Student: The target is an ASCH domain-containing protein from Pirellulales, possibly just one domain of it. Its site spans helices, strands and adjoining loops, and the binder is an antibody Fv.

The target sequence is: MLLFKKKFLPAIRSGEKTQTIRLWKWRMMRPGQRSYIPGAGYVAILQVEPVALAALTDADAIPDGFATADALRHELSTIYGDKLAAGYQAFRVVFRVTGEAK

The starting design is: VH: EVQLVESGAEVKKPGASVKVSCKASGYTFTDEYIHWVRQAPGQRLEWMGWIRFNFGAAKYSQKFQDRVTITRDTSASTAYMELSSLRSEDTAIYYCARAEEYLSSSLGGRLMFTLDYWGQGTLVTVSS VL: QSALTQPASVSGSPGQSITISCTGTSSDIGKLYTVSWFQQHPGKAPKLMLYDVSKRPSGVSSRFSGSKSGNTASLTISGLQAEDEADYYCSSTLGRRYAVFGGGTKLTVL

Co-folded model of the target and the binder:
Amino acid sequence: MLLFKKKFLPAIRSGEKTQTIRLWKWRMMRPGQRSYIPGAGYVAILQVEPVALAALTDADAIPDGFATADALRHELSTIYGDKLAAGYQAFRVVFRVTGEAK
Amino acid sequence: EVQLVESGAEVKKPGASVKVSCKASGYTFTDEYIHWVRQAPGQRLEWMGWIRFNFGAAKYSQKFQDRVTITRDTSASTAYMELSSLRSEDTAIYYCARAEEYLSSSLGGRLMFTLDYWGQGTLVTVSS
Amino acid sequence: QSALTQPASVSGSPGQSITISCTGTSSDIGKLYTVSWFQQHPGKAPKLMLYDVSKRPSGVSSRFSGSKSGNTASLTISGLQAEDEADYYCSSTLGRRYAVFGGGTKLTVL
């Protein structure tokens, strides 16, 4: 299950948003896995790659709903600040909505 | 062979509407995006919008959003583009195209698309 | 949305290499959009020649290659042949599934 702020759900449903950055101690999802996004529907997980937050670019930020990589890093640091210090890893999760929620 | 087959040429008067169809041939549309692109004589290709076929959600370019409607019939495996309030400058060939999705290596594995299969084009002529 | 700028025409002789440029007009130089290239012969629908900057679809000759540096993408055709005479369009996808096309380049093979 992937949880998103309500403001991202329209772009997820349309297929305009296809990526999220998640911080985990270890990989929690794998390519080929099916998942569910409350408010948007069922998804196929297409890629899960570890990523260095410092190496994120604007190309990573835009499909995540941010104008710049710095804005994305700021949001992640706000949400996950303690986890960054505790050695959590960032993962890029690429997904595609495959079925609508009822 | 997989093909997109469009409806025949149309001649319309200014102020009328036109509805062009785009049907899958050799297969059935599934969870795909169908785009509409037009080309006036001697002019560039101009993107008009898309529909996500199974979901029916559509998006339009800002230029056309007040006059274009993109729909589909899932049972007929057919997408439609309707352009209203036609003017002489709407004389063009109207193409449908299928979006092919891929994981971009140039953009770090991001899901992107290109337009890999195109219909043969539908000439719409607007004249009085 | 920024228009993509292409030269109106380029020409070359059989066997030569030619390059067609595609430059974004946006102030966001270096934005990481993918680029596709389409070939269009008179009276025909566009044909996808390259996508993701440099990838060739199955059946497209390795004479066609692509690159991108900063805000400029390039299509290079080596070993130019008469059949390569056509219009060539670059396209960029904005990360919201919108497509933008360049103005097109007429390639003449002399």
């Amino acid at each position: 299950m992937l949880l998103f702020k309500k403001k991202f759900l329209p772009a997820i449903r349309s297929g305009e948003k296809t990526q999220t950055i998640r911080l985990w101690k270890w990989r929690m999802m794998r390519p080929g896995q099916r998942s569910y996004i409350p408010g948007a529907g069922y998804v196929a997980i297409l890629q899960v790659e570890p990523v260095a937050l410092a190496a994120l670019t604007d190309a990573d930020a835009i499909p995540d709903g941010f104008a710049t990589a710095d804005a994305l890093r700021h949001e992640l640091s706000t949400i996950y600040g303690d986890k960054l210090a505790a050695g959590y890893q960032a993962f890029r999760v690429v997904f595609r909505v495959t079925g609508e929620a009822k | 062979e997989v093909q997109l087959v469009e409806s025949g040429a149309e001649v319309k008067k200014p102020g009328a509407s036109v509805k062009v169809s785009c049907k899958a041939s050799g297969y059935t549309f599934t969870d795909e995006y169908i785009h509409w692109v037009r080309q006036a004589p001697g002019q560039r290709l101009e993107w008009m919008g898309w529909i996500r076929f199974n979901f029916g959600a559509a998006k339009y370019s800002q230029k056309f959003q007040d006059r274009v409607t993109i729909t589909r019939d899932t049972s007929a495996s057919t997408a439609y583009m309707e352009l209203s309030s036609l003017r002489s400058e709407d004389t063009a060939i109207y193409y449908c195209a299928r979006a092919e999705e891929y994981l971009s290596s140039s953009l770090g594995g991001r899901l992107m698309f290109t337009l890999d299969y195109w219909g043969q084009g539908t000439l719409v002529t607007v004249s009085s | 949305q920024s228009a993509l700028t292409q030269p109106a025409s380029v020409s070359g002789s059989p066997g030569q290499s030619i390059t067609i440029s595609c430059t974004g007009t946006s102030s966001d130089i270096g934005k990481l959009y993918t680029v596709s290239w389409f070939q269009q012969h008179p009276g025909k629908a566009p044909k996808l020649m390259l996508y993701d900057v440099s990838k060739r679809p199955s059946g497209v000759s390795s004479r066609f290659s692509g690159s991108k540096s900063g805000n400029t993408a390039s299509l290079t055709i080596s070993g130019l042949q008469a059949e390569d005479e056509a219009d060539y369009y670059c396209s960029s996808t904005l990360g919201r599934r919108y497509a933008v096309f360049g103005g097109g380049t007429k390639l003449t093979v002399l």

How should I read the results?

Tutor: Every structure and binding effect here is inferred by computation, not observed. HC and LC mark the binder's heavy and light chains, numbered sequentially along each chain. Each round makes one replacement in the template, the best design so far, and is compared with it.

Student: We begin with isoleucine in place of HC Leu107, which only grazes target Ala59. Is this a predicted gain-of-affinity replacement?

Tutor: No, predicted affinity is about unchanged, and the template stays. Isoleucine makes no lasting contact. The position seems too peripheral for a change in branching to matter.

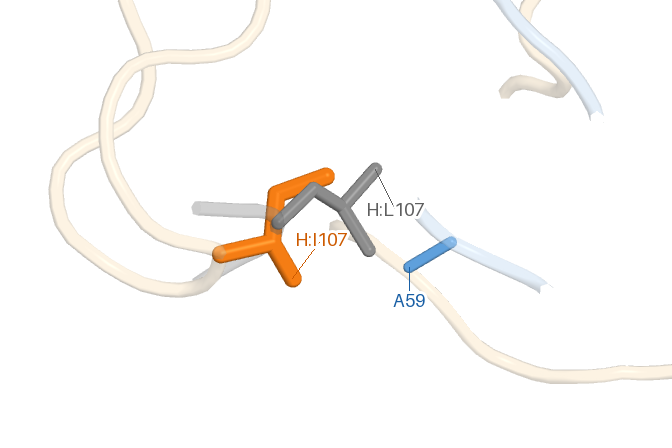
Isoleucine in place of HC Leu107 near target Ala59, with the old side chain gray, the new one orange and target residues blue. Here and below, any dashes link polar atoms that lie close in one sampled model; the text follows the consensus of the predictions, so the two can differ.

Student: LC Gly95 brushes target Glu16. Does phenylalanine in its place help or hurt in the predictions?

Tutor: It helps predicted binding, and this becomes the template. The ring rests against target Ala59, Ile62 and Pro63, while LC Lys31 gains a salt bridge to target Asp58. Phenylalanine probably covers a nonpolar helical patch that glycine, having no side chain, cannot reach.

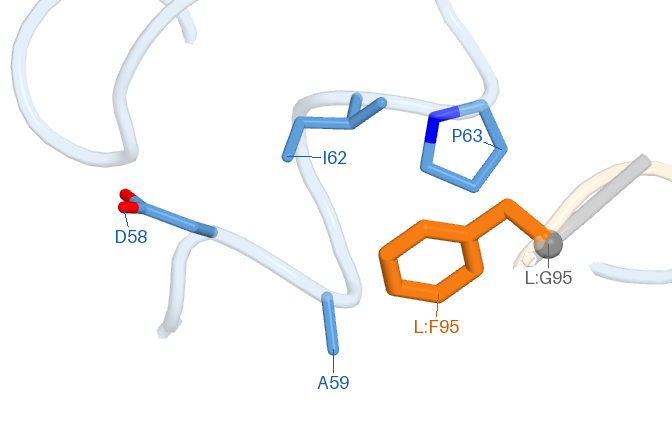
Phenylalanine in place of LC Gly95, with target Asp58, Ala59, Ile62 and Pro63.

Student: HC Arg52 hydrogen-bonds to the backbone of target Arg13 and Val97, but lies near the like charge of target Arg96. True or false: leucine in its place strengthens predicted binding.

Tutor: False; predicted binding gets much weaker, and we keep the template. No reliable bound arrangement emerges. Leucine's side chain cannot donate hydrogen bonds, and linking those separate stretches of backbone probably matters more than relieving the repulsion.

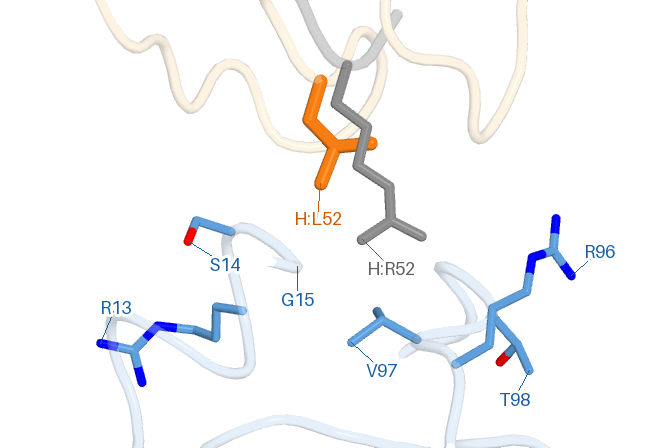
Leucine in place of HC Arg52, with target Arg13 to Gly15 and Arg96 to Thr98.

Student: HC Glu101 lies against target Arg96 and forms a salt bridge with it. Would leucine in its place be expected to tighten or loosen the grip?

Tutor: Loosen it greatly, by prediction, so it is dropped. Leucine still touches target Arg96 but cannot pair with its charge, and the LC Lys31 salt bridge also goes. Nonpolar contact appears a poor substitute for an acid here.

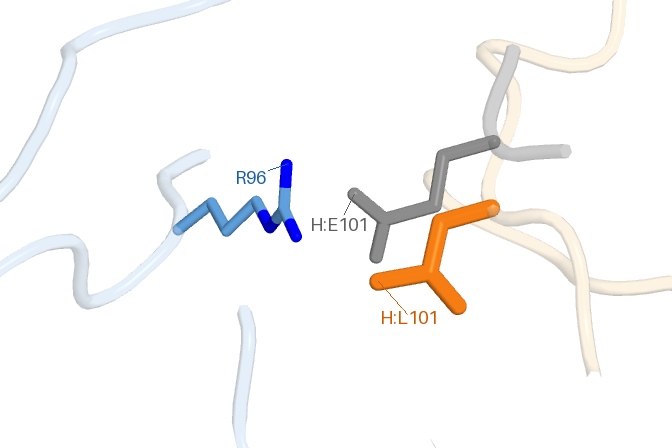
Leucine in place of HC Glu101, beside target Arg96.

Student: LC Phe95 covers target Ala59, Ile62 and Pro63. Tell me whether the variant with lysine in its place gains or loses predicted affinity.

Tutor: It loses a great deal of predicted affinity, and phenylalanine stays. Lysine only skims target Ile62. A flexible chain with a charged tip likely prefers water to this nonpolar patch.

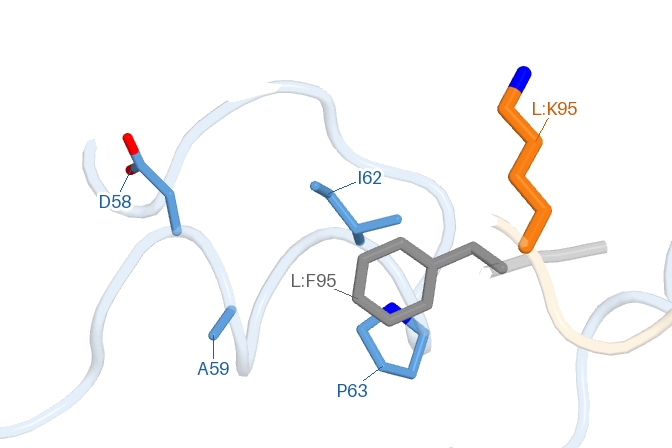
Lysine in place of LC Phe95, with target Asp58, Ala59, Ile62 and Pro63.

Student: HC Tyr33 hydrogen-bonds to the backbone of target Ser14. Label the variant with histidine in its place as a predicted gain, loss or neutral.

Tutor: A predicted gain, and our new template. Histidine keeps that bond, HC Trp50 and HC Arg52 now press against target Ser14, and the HC Gly108 backbone bonds to target Arg92. The smaller ring may let its neighbors settle closer.

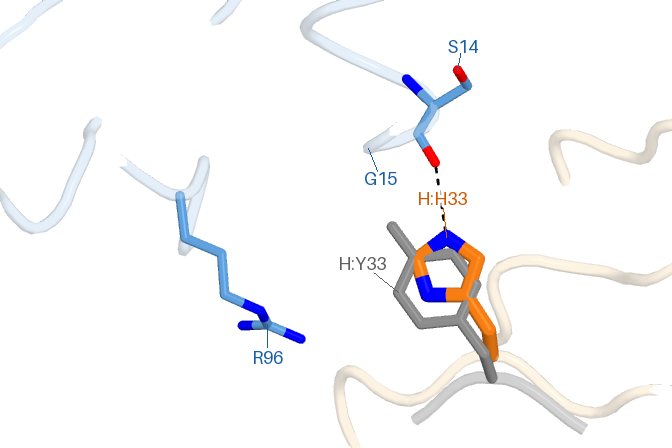
Histidine in place of HC Tyr33, with target Ser14, Gly15 and Arg96.

Student: LC Arg97 contacts target Gly15 and hydrogen-bonds to its backbone, with the like charge of target Arg96 nearby. Does isoleucine in its place give a predicted gain in affinity?

Tutor: No, it reduces predicted affinity, so the template holds. Isoleucine just grazes target Glu16 and Ile62, and the hydrogen bond is gone. Arginine's reach and polar tip seem worth the nearby repulsion.

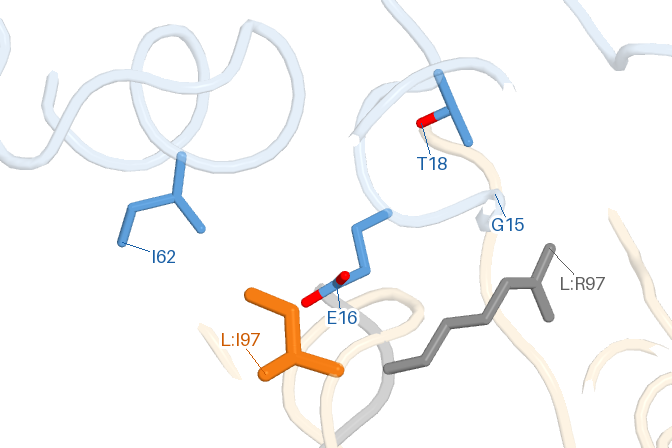
Isoleucine in place of LC Arg97, with target Gly15, Glu16, Thr18 and Ile62.

Student: Its neighbor, LC Arg96, leans on target Glu16. Is methionine in its place predicted to help or hurt?

Tutor: It is predicted to help, and is carried forward. Methionine makes only glancing contact with target Gly15, Glu16 and Thr18, which hardly explains the gain. Elsewhere, HC Asp31 meets target Thr98, HC Arg52 rests on target Val97, and HC Phe55 shifts from target Val97 and Gly99 to Ala40. The benefit may come from this resettling.

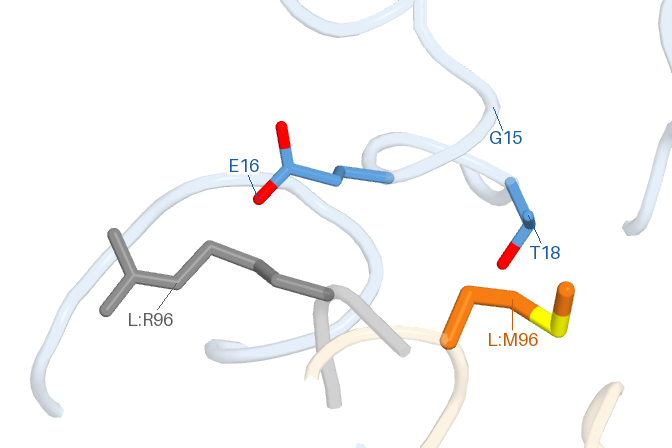
Methionine in place of LC Arg96, with target Gly15, Glu16 and Thr18.

Student: LC Arg97 now forms a salt bridge with target Glu16, lies against target Ile62 and hydrogen-bonds to its backbone. True or false: serine in its place improves predicted binding.

Tutor: False; predicted binding weakens, and arginine stays. Serine manages only a faint touch on target Glu16. It is polar but short and uncharged, so, together with isoleucine, it suggests that this position needs length and positive charge.

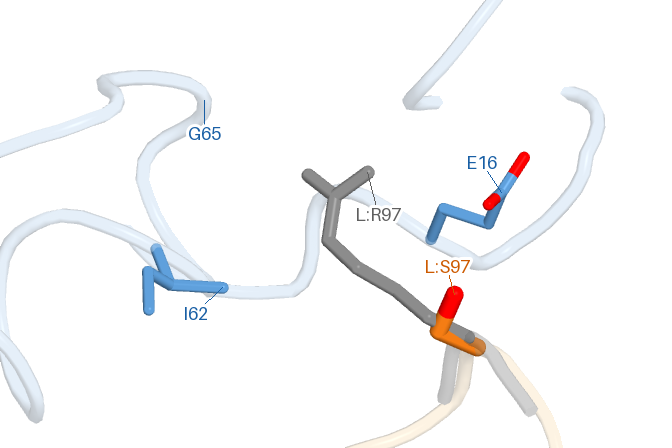
Serine in place of LC Arg97, with target Glu16, Ile62 and Gly65.

Student: LC Leu32 sits against target Asp58 and Ala59. Would glycine in its place tighten or loosen the modelled grip?

Tutor: Loosen it, in the model, so we keep leucine. Glycine has no stable contact, and HC Arg110 no longer rests on target Ala59. LC Lys31 gains a salt bridge to target Asp58, but that apparently cannot repay the lost packing.

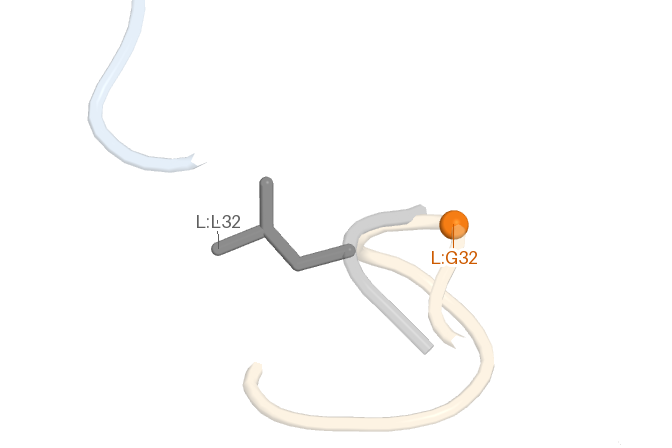
Glycine in place of LC Leu32, with the old binder laid onto the new pose and no target residue near enough to draw.

Student: LC Leu94 rests on target Ile62. Tell me whether glycine in its place gains or loses predicted affinity.

Tutor: It loses predicted affinity, and the template is unchanged. Glycine makes no sustained contact, and HC Trp50 comes away from target Ser14. Removing leucine probably uncovers part of target Ile62 and may also make the binder's loop more mobile.

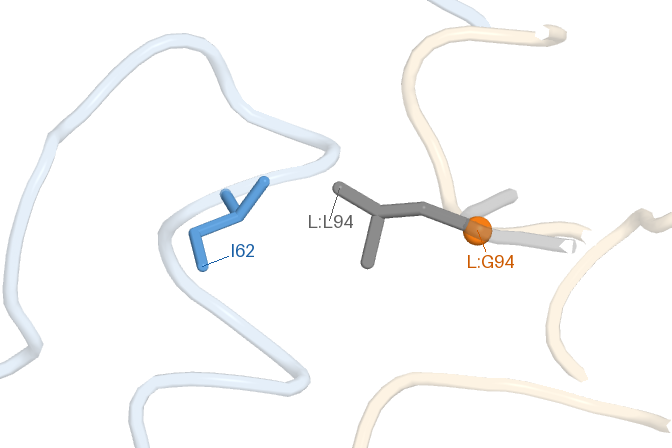
Glycine in place of LC Leu94, near target Ile62.

Student: HC Leu103 lies against target Leu46. Label tyrosine in its place as a predicted gain, loss or neutral.

Tutor: A large predicted loss, so leucine remains. Tyrosine keeps the contact and even adds a hydrogen bond to the backbone of target Leu46, so the local contacts don't explain the drop. HC Arg52 and HC Phe55 change partners, hinting that the bulkier ring disturbs the wider fit.

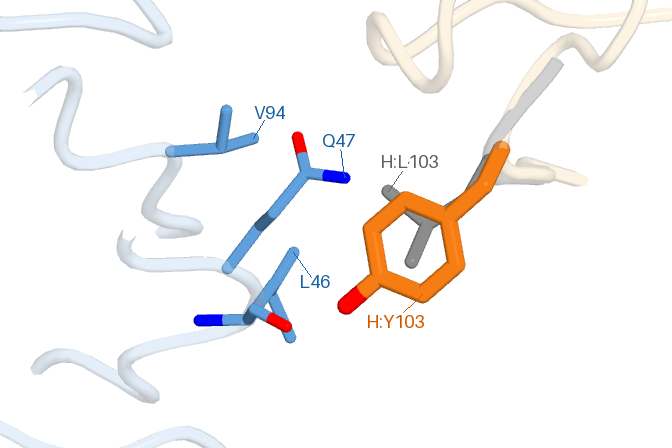
Tyrosine in place of HC Leu103, with target Leu46, Gln47 and Val94.

Student: Back to LC Phe95, on target Ala59, Ile62 and Pro63. Is leucine in its place a predicted gain-of-affinity replacement?

Tutor: No, it sharply reduces predicted affinity, and is discarded. Leucine holds target Ile62 and Pro63 but misses Ala59. Being nonpolar seems insufficient; the side chain probably has to span the patch.

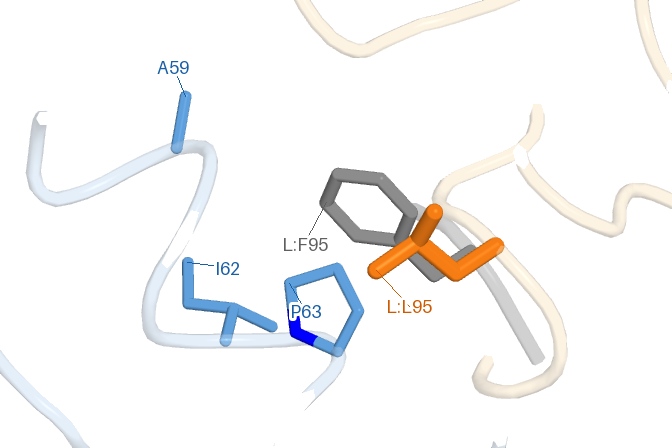
Leucine in place of LC Phe95, with target Ala59, Ile62 and Pro63.

Student: HC Asn54 lightly touches target Arg13, Val97, Gly99 and Glu100. Should we expect lysine in its place to help or hurt?

Tutor: Neither, by prediction, so the template stands. Lysine hydrogen-bonds to the backbone of target Thr98, but HC Asp31, HC Arg52 and HC Phe55 each give up some packing. The changes may simply cancel.

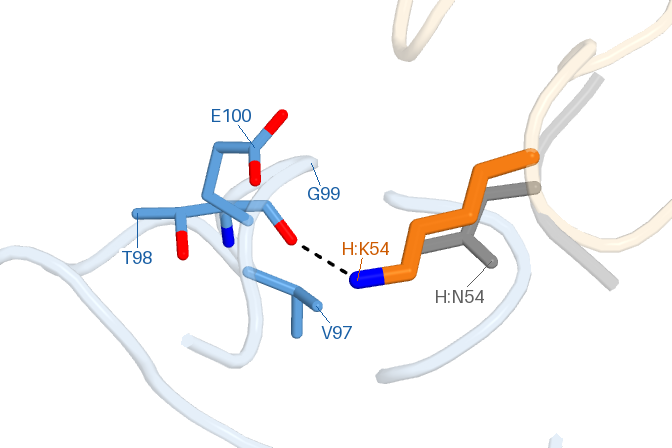
Lysine in place of HC Asn54, with target Val97, Thr98, Gly99 and Glu100.

Student: HC Asp31 contacts target Thr98 and hydrogen-bonds to the backbone of target Gly99. True or false: glutamine in its place strengthens predicted binding.

Tutor: False; predicted binding is essentially unchanged, and aspartate stays. Glutamine only brushes target Arg96, Val97 and Thr98, while HC Arg52 gains a bond to the backbone of target Ile12. Either that compensates, or aspartate's contacts are worth little.

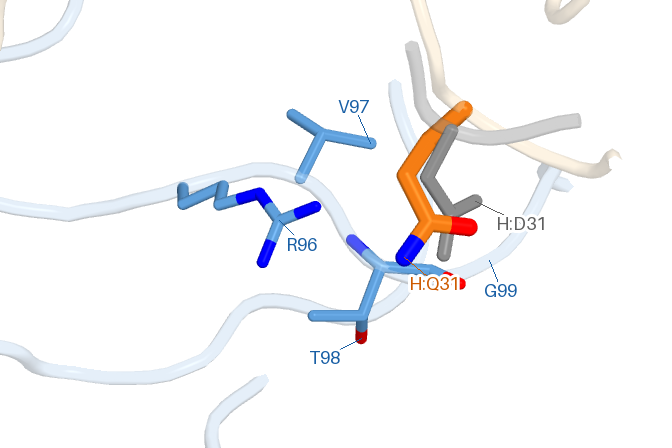
Glutamine in place of HC Asp31, with target Arg96, Val97, Thr98 and Gly99.

Student: Take LC Phe95 again, against target Ala59, Ile62 and Pro63. Would methionine in its place tighten or loosen the predicted grip?

Tutor: Loosen it, though the predicted loss is smaller than with leucine or lysine. We keep phenylalanine. Methionine reaches the same target residues, so the contacts alone don't explain the difference. A flat, rigid ring may cover them better and lose less freedom on binding.

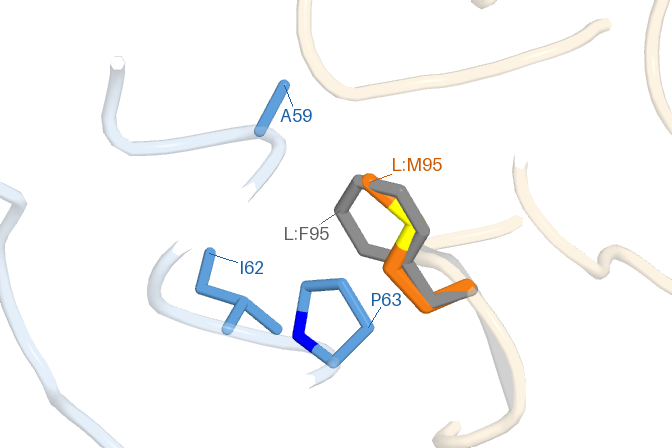
Methionine in place of LC Phe95, with target Ala59, Ile62 and Pro63.

Student: HC Leu111 nestles against target Thr18, Leu46 and Arg96. Tell me whether the variant with valine in its place gains or loses predicted affinity.

Tutor: Neither; predicted affinity is about the same, and the template stays. The shorter valine keeps only target Thr18, suggesting that leucine's extra reach adds little.

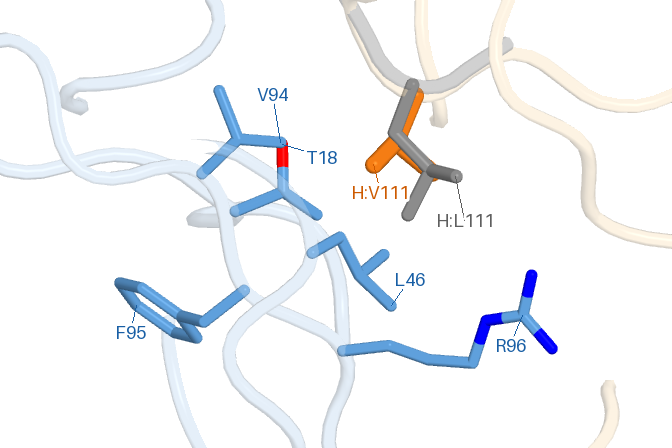
Valine in place of HC Leu111, with target Thr18, Leu46, Val94, Phe95 and Arg96.

Student: Which design is best overall?

Tutor: The one with phenylalanine in place of LC Gly95, histidine in place of HC Tyr33 and methionine in place of LC Arg96. It is predicted to bind far better than the start, with a confidently modelled interface.

Its sequence is: VH: EVQLVESGAEVKKPGASVKVSCKASGYTFTDEHIHWVRQAPGQRLEWMGWIRFNFGAAKYSQKFQDRVTITRDTSASTAYMELSSLRSEDTAIYYCARAEEYLSSSLGGRLMFTLDYWGQGTLVTVSS VL: QSALTQPASVSGSPGQSITISCTGTSSDIGKLYTVSWFQQHPGKAPKLMLYDVSKRPSGVSSRFSGSKSGNTASLTISGLQAEDEADYYCSSTLFMRYAVFGGGTKLTVL

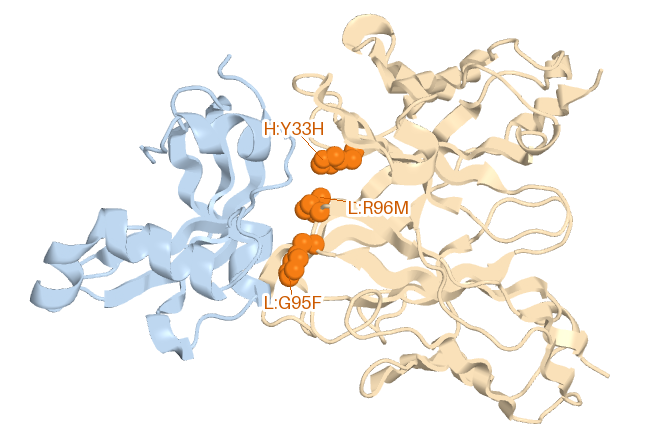
The whole final complex, with the target pale blue, the binder pale orange and side chains that differ from the start as orange spheres.

Student: So what does this target want from a binder?

Tutor: The predictions favor nonpolar cover on the helix bearing target Ala59, Ile62 and Pro63: an aromatic ring at LC 95, supported by leucines at LC 32 and LC 94. Against target Leu46, they favor a compact nonpolar side chain, leucine, at HC 103.

They also favor well-placed polar groups: arginine at HC 52 for the backbone of target Arg13 and Val97, an acid at HC 101 for target Arg96, and arginine at LC 97 for target Glu16 and the Ile62 backbone. Histidine is preferred to tyrosine at HC 33, facing target Ser14, and methionine to arginine at LC 96. HC 31, 54, 107 and 111 tolerate the replacements tried.

To preserve predicted affinity, avoid making those charged anchors neutral, trimming the supporting leucines to glycine, giving up the ring at LC 95, or enlarging HC 103 to tyrosine, even for an extra hydrogen bond.